# Tuning a nanobody against an ASCH domain protein

The starting design was a nanobody (VHH) set against an ASCH domain-containing protein from Candidatus Yanofskybacteria.

Target sequence: MKRLNFVDEALIPIILGKKRITIRKYREGSHDVTFAQILRAEFPCGLGLLIRVTNTPDKTPLKMLSQDTLERDGYANHEEALADLKNFYPYLTMESDVIAISFEPLGYSISFEDQPLIDARDVAFPAW

Starting nanobody: EVQLVESGGGLVQAGGSLRLSCVASGIDISNDELAWYRQPPGNERDWVATIYGSDTYYADSVKGRFTVSRDNAKNTLYLQMNSLEPEDTATYYCWDYDNLIWGQGTLVTVSS

Predicted starting complex, target first:
């Protein structure tokens, strides 16, 4: 099963429906996902969540992403998205190709690596 | 065991040159995106250079002085460092974006 890595802070926005797009640096042969494909969203804490791809992702210059795409990832603007990507790829620019993957969580299922999926209702929601 | 091992660090006078190597074992890095980072004493790791396919990228502070390259037959990443300055003093690490692994680091000290 193909995996996508997320920061731990993305888990709650995904579960709540606030985050439905992830924008990644385009690399040939990387993030080659297709419509309706099921992926495992992975988090550094060891949790995983099943998601379904809801678009046909294609490479696009970062500057050409729509405001709606940026907001559905969780960015206010292109500069915010670029700053975040540069944490991993400091050489990126507004002209760099990215890929926007649209997705939905599958029944809020959460699992640990090498463990059966755990229903999201069984995971303690943070008190904050 | 999968690992990256840097070598070639040492003490060098300002204006001198060094060539660093990063040898991979247990994985094939031929198609990977690879980078050099450095950590100056008492500071955080800073990006130095990246190679992916035929494309190379450099931090502004090293452009024109450093050259990143690879030899796929030897499963090795290189950093040629010329015109070294005291501010280049750091522990240098290689990084593999595809396998998400760091090397152990090699110390470069540039004396004035």
């Amino acid at each position: 099963m193909k995996r996508l890595n997320f920061v731990d802070e993305a888990l709650i926005p995904i579960i709540l429906g606030k985050k439905r797009i992830t924008i990644r640096k385009y690399r040939e042969g990387s993030h080659d996902v297709t419509f309706a494909q099921i992926l495992r969203a992975e988090f550094p804490c060891g949790l995983g969540l099943l998601i379904r791809v809801t678009n046909t992702p294609d490479k696009t210059p970062l500057k050409m992403l729509s405001q709606d795409t940026l907001e559905r990832d969780g960015y206010a603007n292109h500069e915010e998205a670029l700053a975040d990507l540069k944490n991993f790829y400091p050489y990126l620019t507004m002209e760099s190709d990215v890929i926007a993957i649209s997705f939905e969580p599958l029944g809020y299922s959460i699992s640990f690596e090498d463990q059966p999926l755990i229903d999201a209702r069984d995971v303690a929601f943070p008190a904050w | 065991e999968v690992q990256l091992v840097e070598s070639g660090g040492g003490l060098v006078q300002a204006g001198g040159s060094l060539r660093l190597s990063c040898v991979a074992s247990g994985i094939d890095i031929s198609n990977d995106e690879l980078a050099w980072y450095r950590q100056p004493p008492g500071n955080e790791r800073d990006w130095v250079a990246t190679i992916y396919g035929s494309d190379t990228y450099y931090a502004d502070s090293v452009k024109g002085r450093f050259t990143v390259s690879r030899d796929n037959a030897k499963n090795t990443l290189y950093l040629q460092m010329n015109s070294l300055e005291p501010e280049d003093t750091a522990t240098y690490y290689c990084w593999d974006y595809d396998n998400l692994i760091w090397g152990q680091g090699t110390l470069v000290t540039v004396s004035s």

Residues are numbered sequentially along each chain, not by an antibody scheme. All structures were predicted, and each outcome came from comparing modelled interfaces rather than from measurement.

In CDR1, the binder's E33 formed salt bridges with target K25 and R27, lay against Y89 and hydrogen-bonded to Y91. Binder residues W47, T50 and Y57 gathered around target Y91, with W47 also covering target P90. Target R27 met two more binder residues, Y52 through packing and D98 through a salt bridge. In CDR3, Y97 rested on target Y89 and hydrogen-bonded to the backbone of F88.

Each mutant was made from the best design so far, called the template, and compared with it.

## Y57R and L100A

This double mutant ranked far worse than the starting design. Y57 in CDR2 had leaned on target Y91, while L100 in CDR3 only grazed target N5. The mutant could not be placed reliably. Losing the aromatic contact was a plausible cause, although the two mutations were not separated.

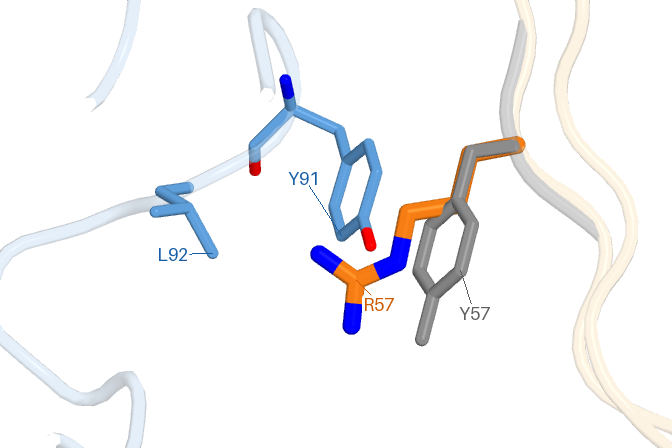
Y57R is laid onto the template's pose near target Y91 and L92, with the old side chain gray, the new one orange and target residues blue. Dashes in these pictures mark polar contacts in a single prediction; the text goes by what most predictions agree on, which may be fewer bonds.

## G53K and T56K

Adding these lysines to CDR2 left the ranking essentially unchanged. Neither original residue had a steady partner on the target. K53 formed a salt bridge with target E28, whereas K56 stayed unengaged, and binder E33 and W95 gained packing against target R27 and F125, respectively. The extra contacts brought no clear advantage, so the template was kept.

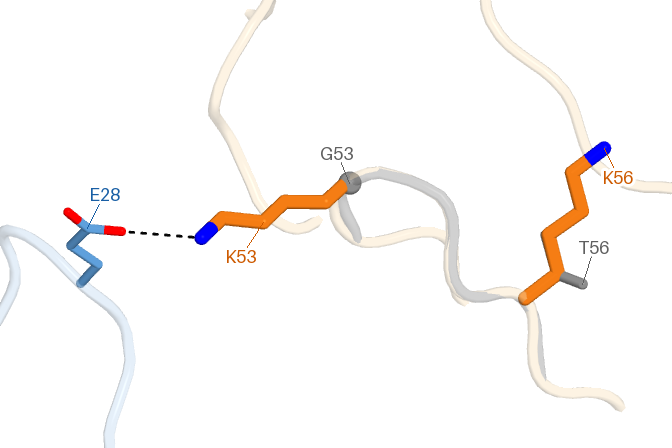
G53K and T56K are shown in the mutant's pose with target E28.

## N99K

Computed binding went down with N99K. The CDR3 asparagine had made no consistent contact with the target, yet the lysine mutant had no dependable pose. The contacts did not explain the loss.

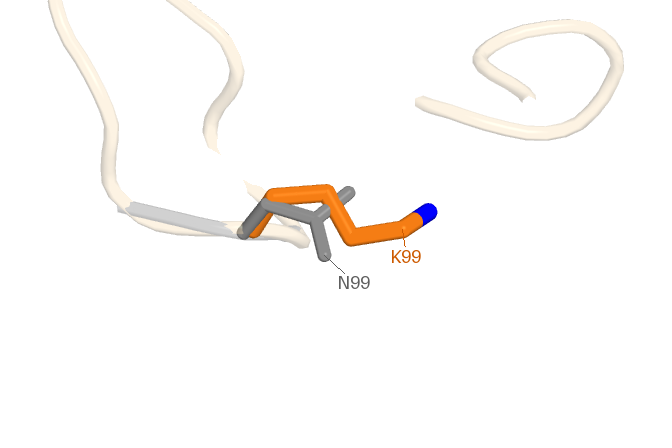
N99K is laid onto the template's pose, with no target residue near enough to draw.

## Y52I and L100I

Together, Y52I and L100I ranked far worse. The template's Y52 had lain against target R27, and L100 had brushed target N5. With two isoleucines, the binder's placement became uncertain, and neither mutation could be singled out as the cause.

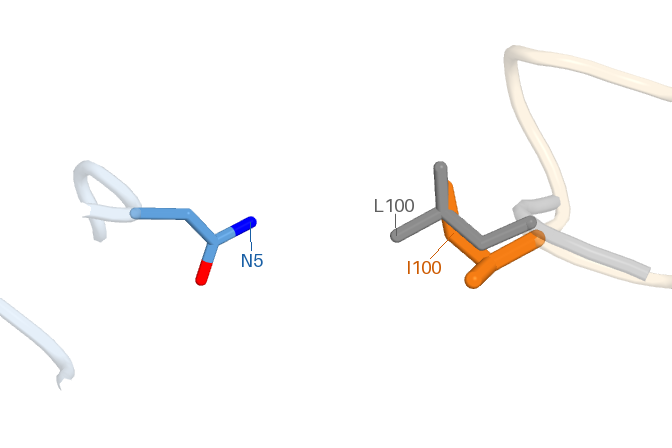
L100I is overlaid on the template's pose beside target N5.

## E33N

E33N sent computed binding sharply down. The glutamate had linked the target's basic K25 and R27 with its Y89 and Y91, and no convincing pose emerged without it. Asparagine is shorter and neutral, so it probably lacked both the reach and the charge for this site.

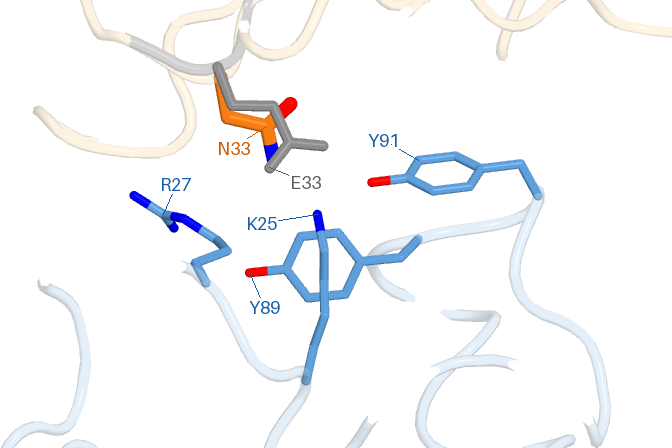
E33N is laid onto the template's pose among target K25, R27, Y89 and Y91.

## E33M

Methionine at the same position also ranked far worse, again without a reliable pose. It roughly matches glutamate in length but cannot form salt bridges and accepts hydrogen bonds poorly. Taken with E33N, this suggested that the carboxylate itself mattered.

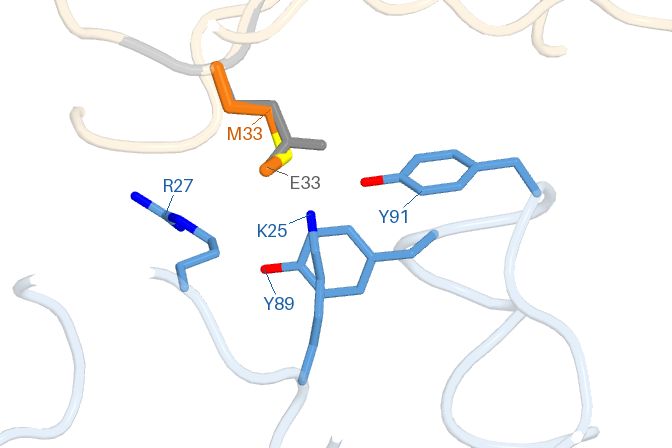
E33M appears in the template's pose with target K25, R27, Y89 and Y91.

## Y57D

With Y57D, computed binding fell steeply. A short, charged side chain replaced the ring that had touched target Y91, and the complex could no longer be modelled with confidence. Both mutants with a charge here had fared badly, consistent with a preference for an uncharged packing surface. The starting design remained the template.

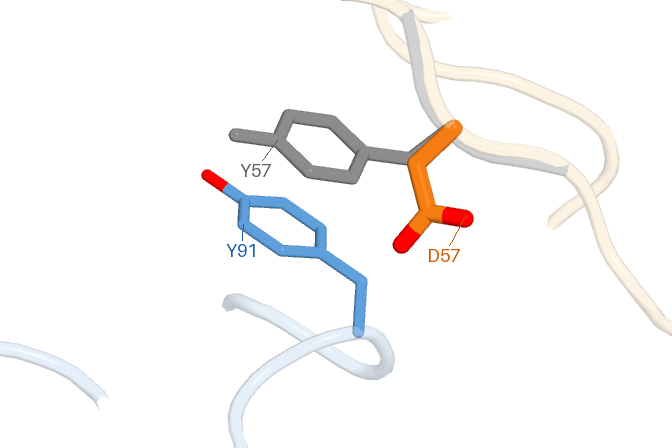
Y57D is overlaid on the template's pose next to target Y91.

## Y97N

Y97N ranked better and became the template. Asparagine kept the hydrogen bond to the backbone of target F88 and packed against that residue instead of Y89. The pose shifted, with binder D98 gaining a backbone hydrogen bond to target N5, and binder L100 reaching target V7 and P44. The smaller side chain may have let CDR3 settle more snugly.

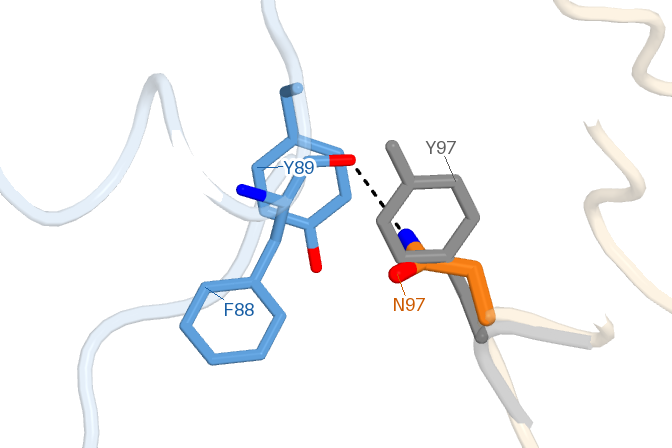
Y97N is shown in the mutant's pose with target F88 and Y89.

## L100V

Shortening L100 to valine lowered computed binding. In the new template, leucine sat against target N5, F6, V7, P44 and F88, whereas valine held no steady contact. Binder N97 also lost its hydrogen bond and packing with target F88. Valine was apparently too short for this largely hydrophobic patch.

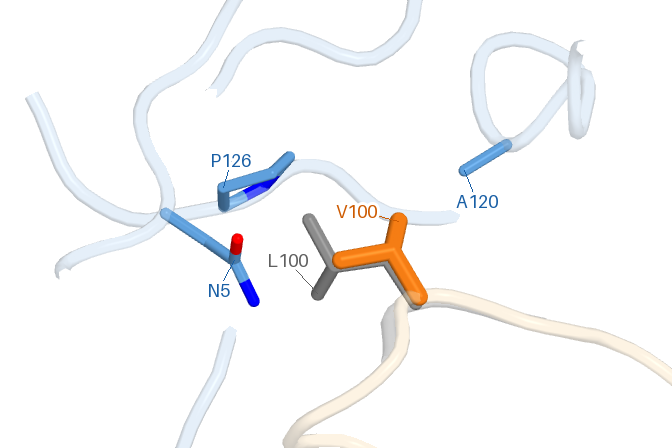
L100V is shown in the mutant's pose with target N5, A120 and P126.

## T50M

The T50M mutant ranked worse. Both side chains touched target Y91, but with methionine present, binder N97 no longer packed against target F88. Extra bulk in CDR2 may have disturbed the fit of CDR3.

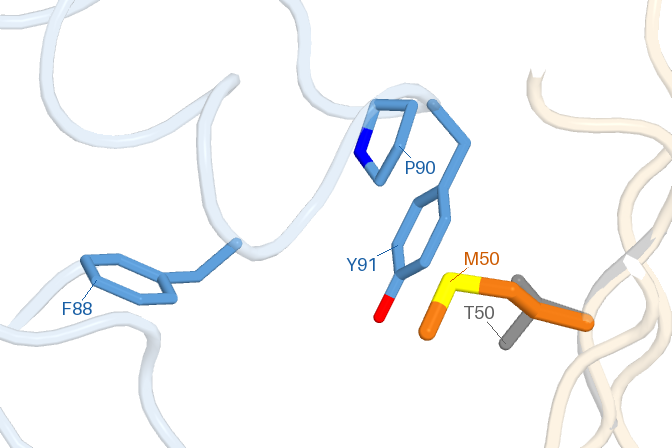
T50M appears in the mutant's pose near target F88, P90 and Y91.

## Y57F and N97R

Computed binding dropped when Y57F was paired with N97R. F57 still met target Y91, but R97 left target F88 to lie against Y89 and hydrogen-bond to the backbone of R121. In the shifted pose, binder E33 lost its salt bridge to target K25 and traded packing on Y89 for Y91. Binder D98 lost its backbone hydrogen bond to target N5. The long arginine seemed the likelier cause, though it was not tested alone.

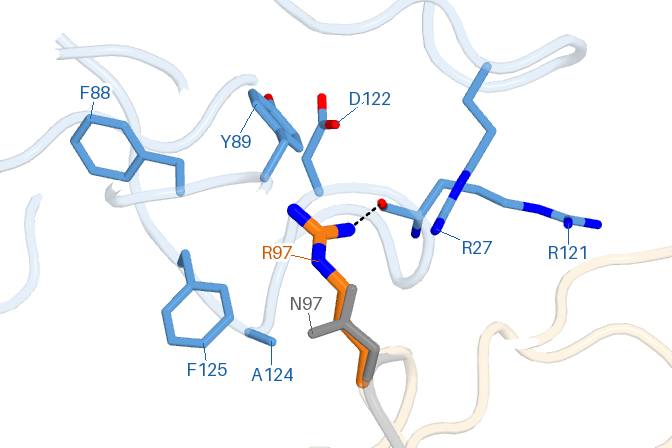
N97R is shown in the mutant's pose with target R27, F88, Y89, R121, D122, A124 and F125.

## D98Q

D98Q ranked far below the template. Aspartate had supplied a salt bridge to target R27 and a backbone hydrogen bond to N5, while glutamine lay against target A124 and F125 instead. As the pose moved, binder L100 picked up target P126, and binder N97 lost its packing on target F88. Binder E33 let go of target K25 and Y89 and packed against Y91. The negative charge had probably helped hold CDR3 in place.

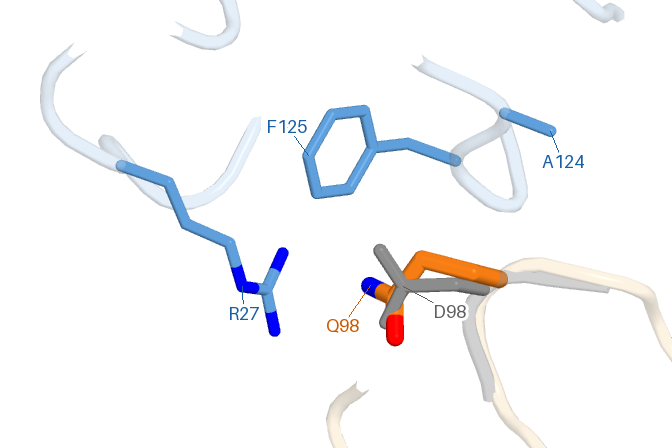
D98Q appears in the mutant's pose with target R27, A124 and F125.

## N97M and L100E

The combination of N97M and L100E ranked worse. M97 touched target F88 and Y89 but lacked asparagine's hydrogen bond, and E100 kept none of leucine's contacts. The pose shifted, and binder D98 lost its backbone hydrogen bond to target N5. A charge would be expected to suit the hydrophobic patch poorly, although either mutation could have contributed.

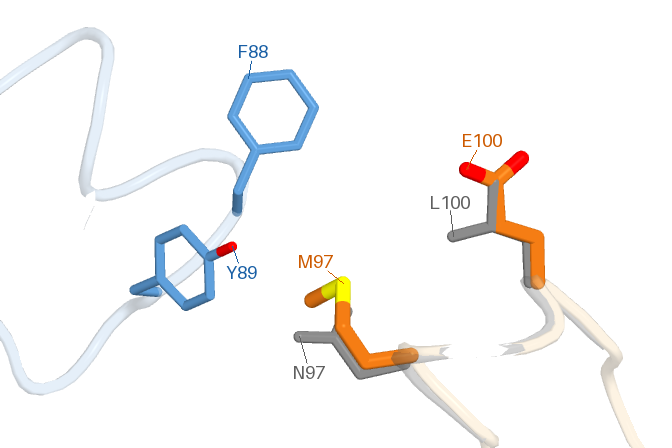
N97M and L100E are shown in the mutant's pose with target F88 and Y89.

## Y52G

Computed binding rose greatly with Y52G, which joined Y97N in the template. Tyrosine had pressed against target R27, which glycine hardly reached. Binder N31 gained a backbone hydrogen bond to that arginine, and binder N99 gained a hydrogen bond to target N5, although binder E33 lost its salt bridge to target K25.

Removing the side chain may have relieved crowding around target R27. Isoleucine, tried here earlier in a double mutant, would have retained considerable bulk.

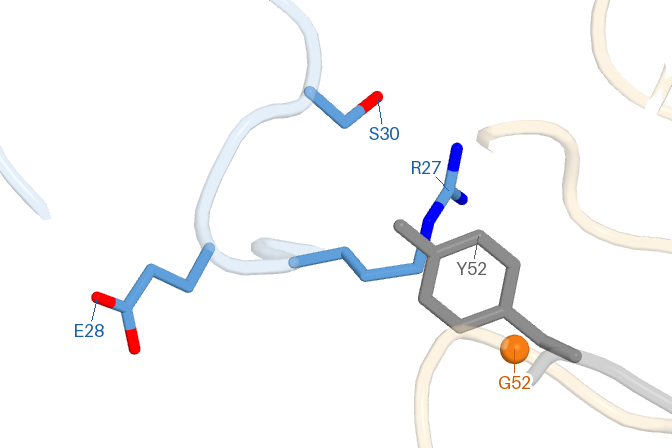
Y52G is shown with target R27, E28 and S30.

## N97V and N99K

This pair ranked better, and both mutations were carried forward. V97 exchanged the hydrogen bond to the backbone of target F88 for packing against F88 and Y89. K99 only skimmed target N5, where asparagine had made a hydrogen bond. Binder W95 and L100 both gained packing against target F88.

A closer hydrophobic fit was a reasonable explanation, but neither mutation was isolated on this template. N99K alone had ranked worse on the starting design, so its effect may have changed with the surroundings or been outweighed.

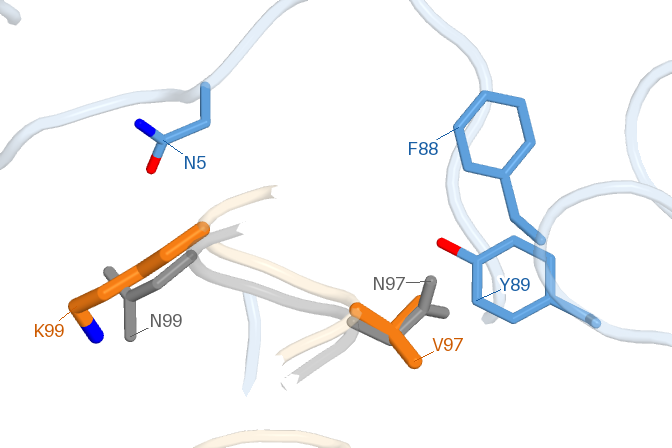
N97V and N99K are shown with target N5, F88 and Y89.

## D98Y

D98Y caused a large fall in computed binding. Tyrosine lay against target R27, S30 and H31 but could not replace the salt bridge to R27. Binder E33 also switched its salt bridge from target R27 to K25, and binder L100 lost its packing on target N5. As with glutamine, new packing did not appear to compensate for the missing charge.

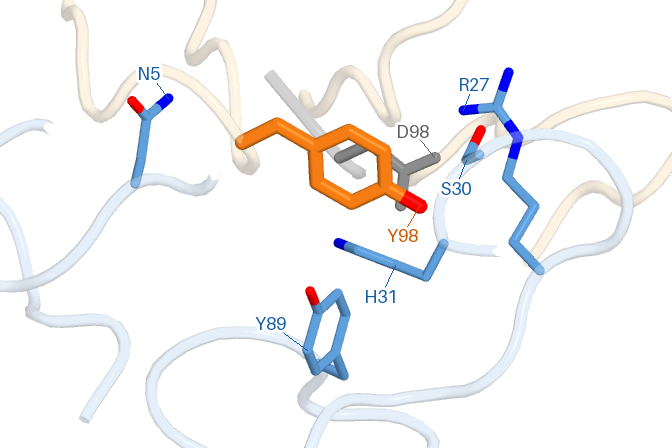
D98Y is shown with target N5, R27, S30, H31 and Y89.

## The resulting design

The best design carried Y52G, Y97V (by way of Y97N) and N99K. It ranked far better than the start, and its interface was predicted with confidence.

Final nanobody: EVQLVESGGGLVQAGGSLRLSCVASGIDISNDELAWYRQPPGNERDWVATIGGSDTYYADSVKGRFTVSRDNAKNTLYLQMNSLEPEDTATYYCWDVDKLIWGQGTLVTVSS

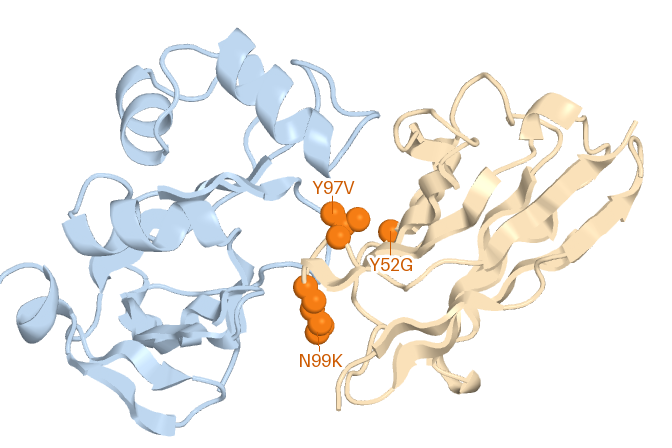
The whole final complex is shown with the target pale blue, the binder pale orange and the side chains that differ from the start as orange spheres.

## What this target wants from a binder

The predictions favored acidic side chains at binder positions 33 and 98, both paired with target R27. Every neutral replacement ranked far worse, whereas the salt bridge to target K25 appeared dispensable. Nearby, glycine was favored at binder position 52, probably because it left room around the arginine.

The rest of the modelled interface relied mainly on packing. Binder W47, T50 and Y57 surrounded target Y91, and the results argued against a longer side chain at 50 or a charge at 57. In CDR3, W95 and a compact V97 met target F88, with the valine also touching Y89. Leucine at binder position 100 spanned target N5, F6, V7, P44 and F88. Mutants with valine or glutamate at 100, or long side chains at 97, ranked worse, though only L100V among them was tested alone. Overall, the predictions favored keeping both acids and the leucine while avoiding bulk at binder positions 52 and 97.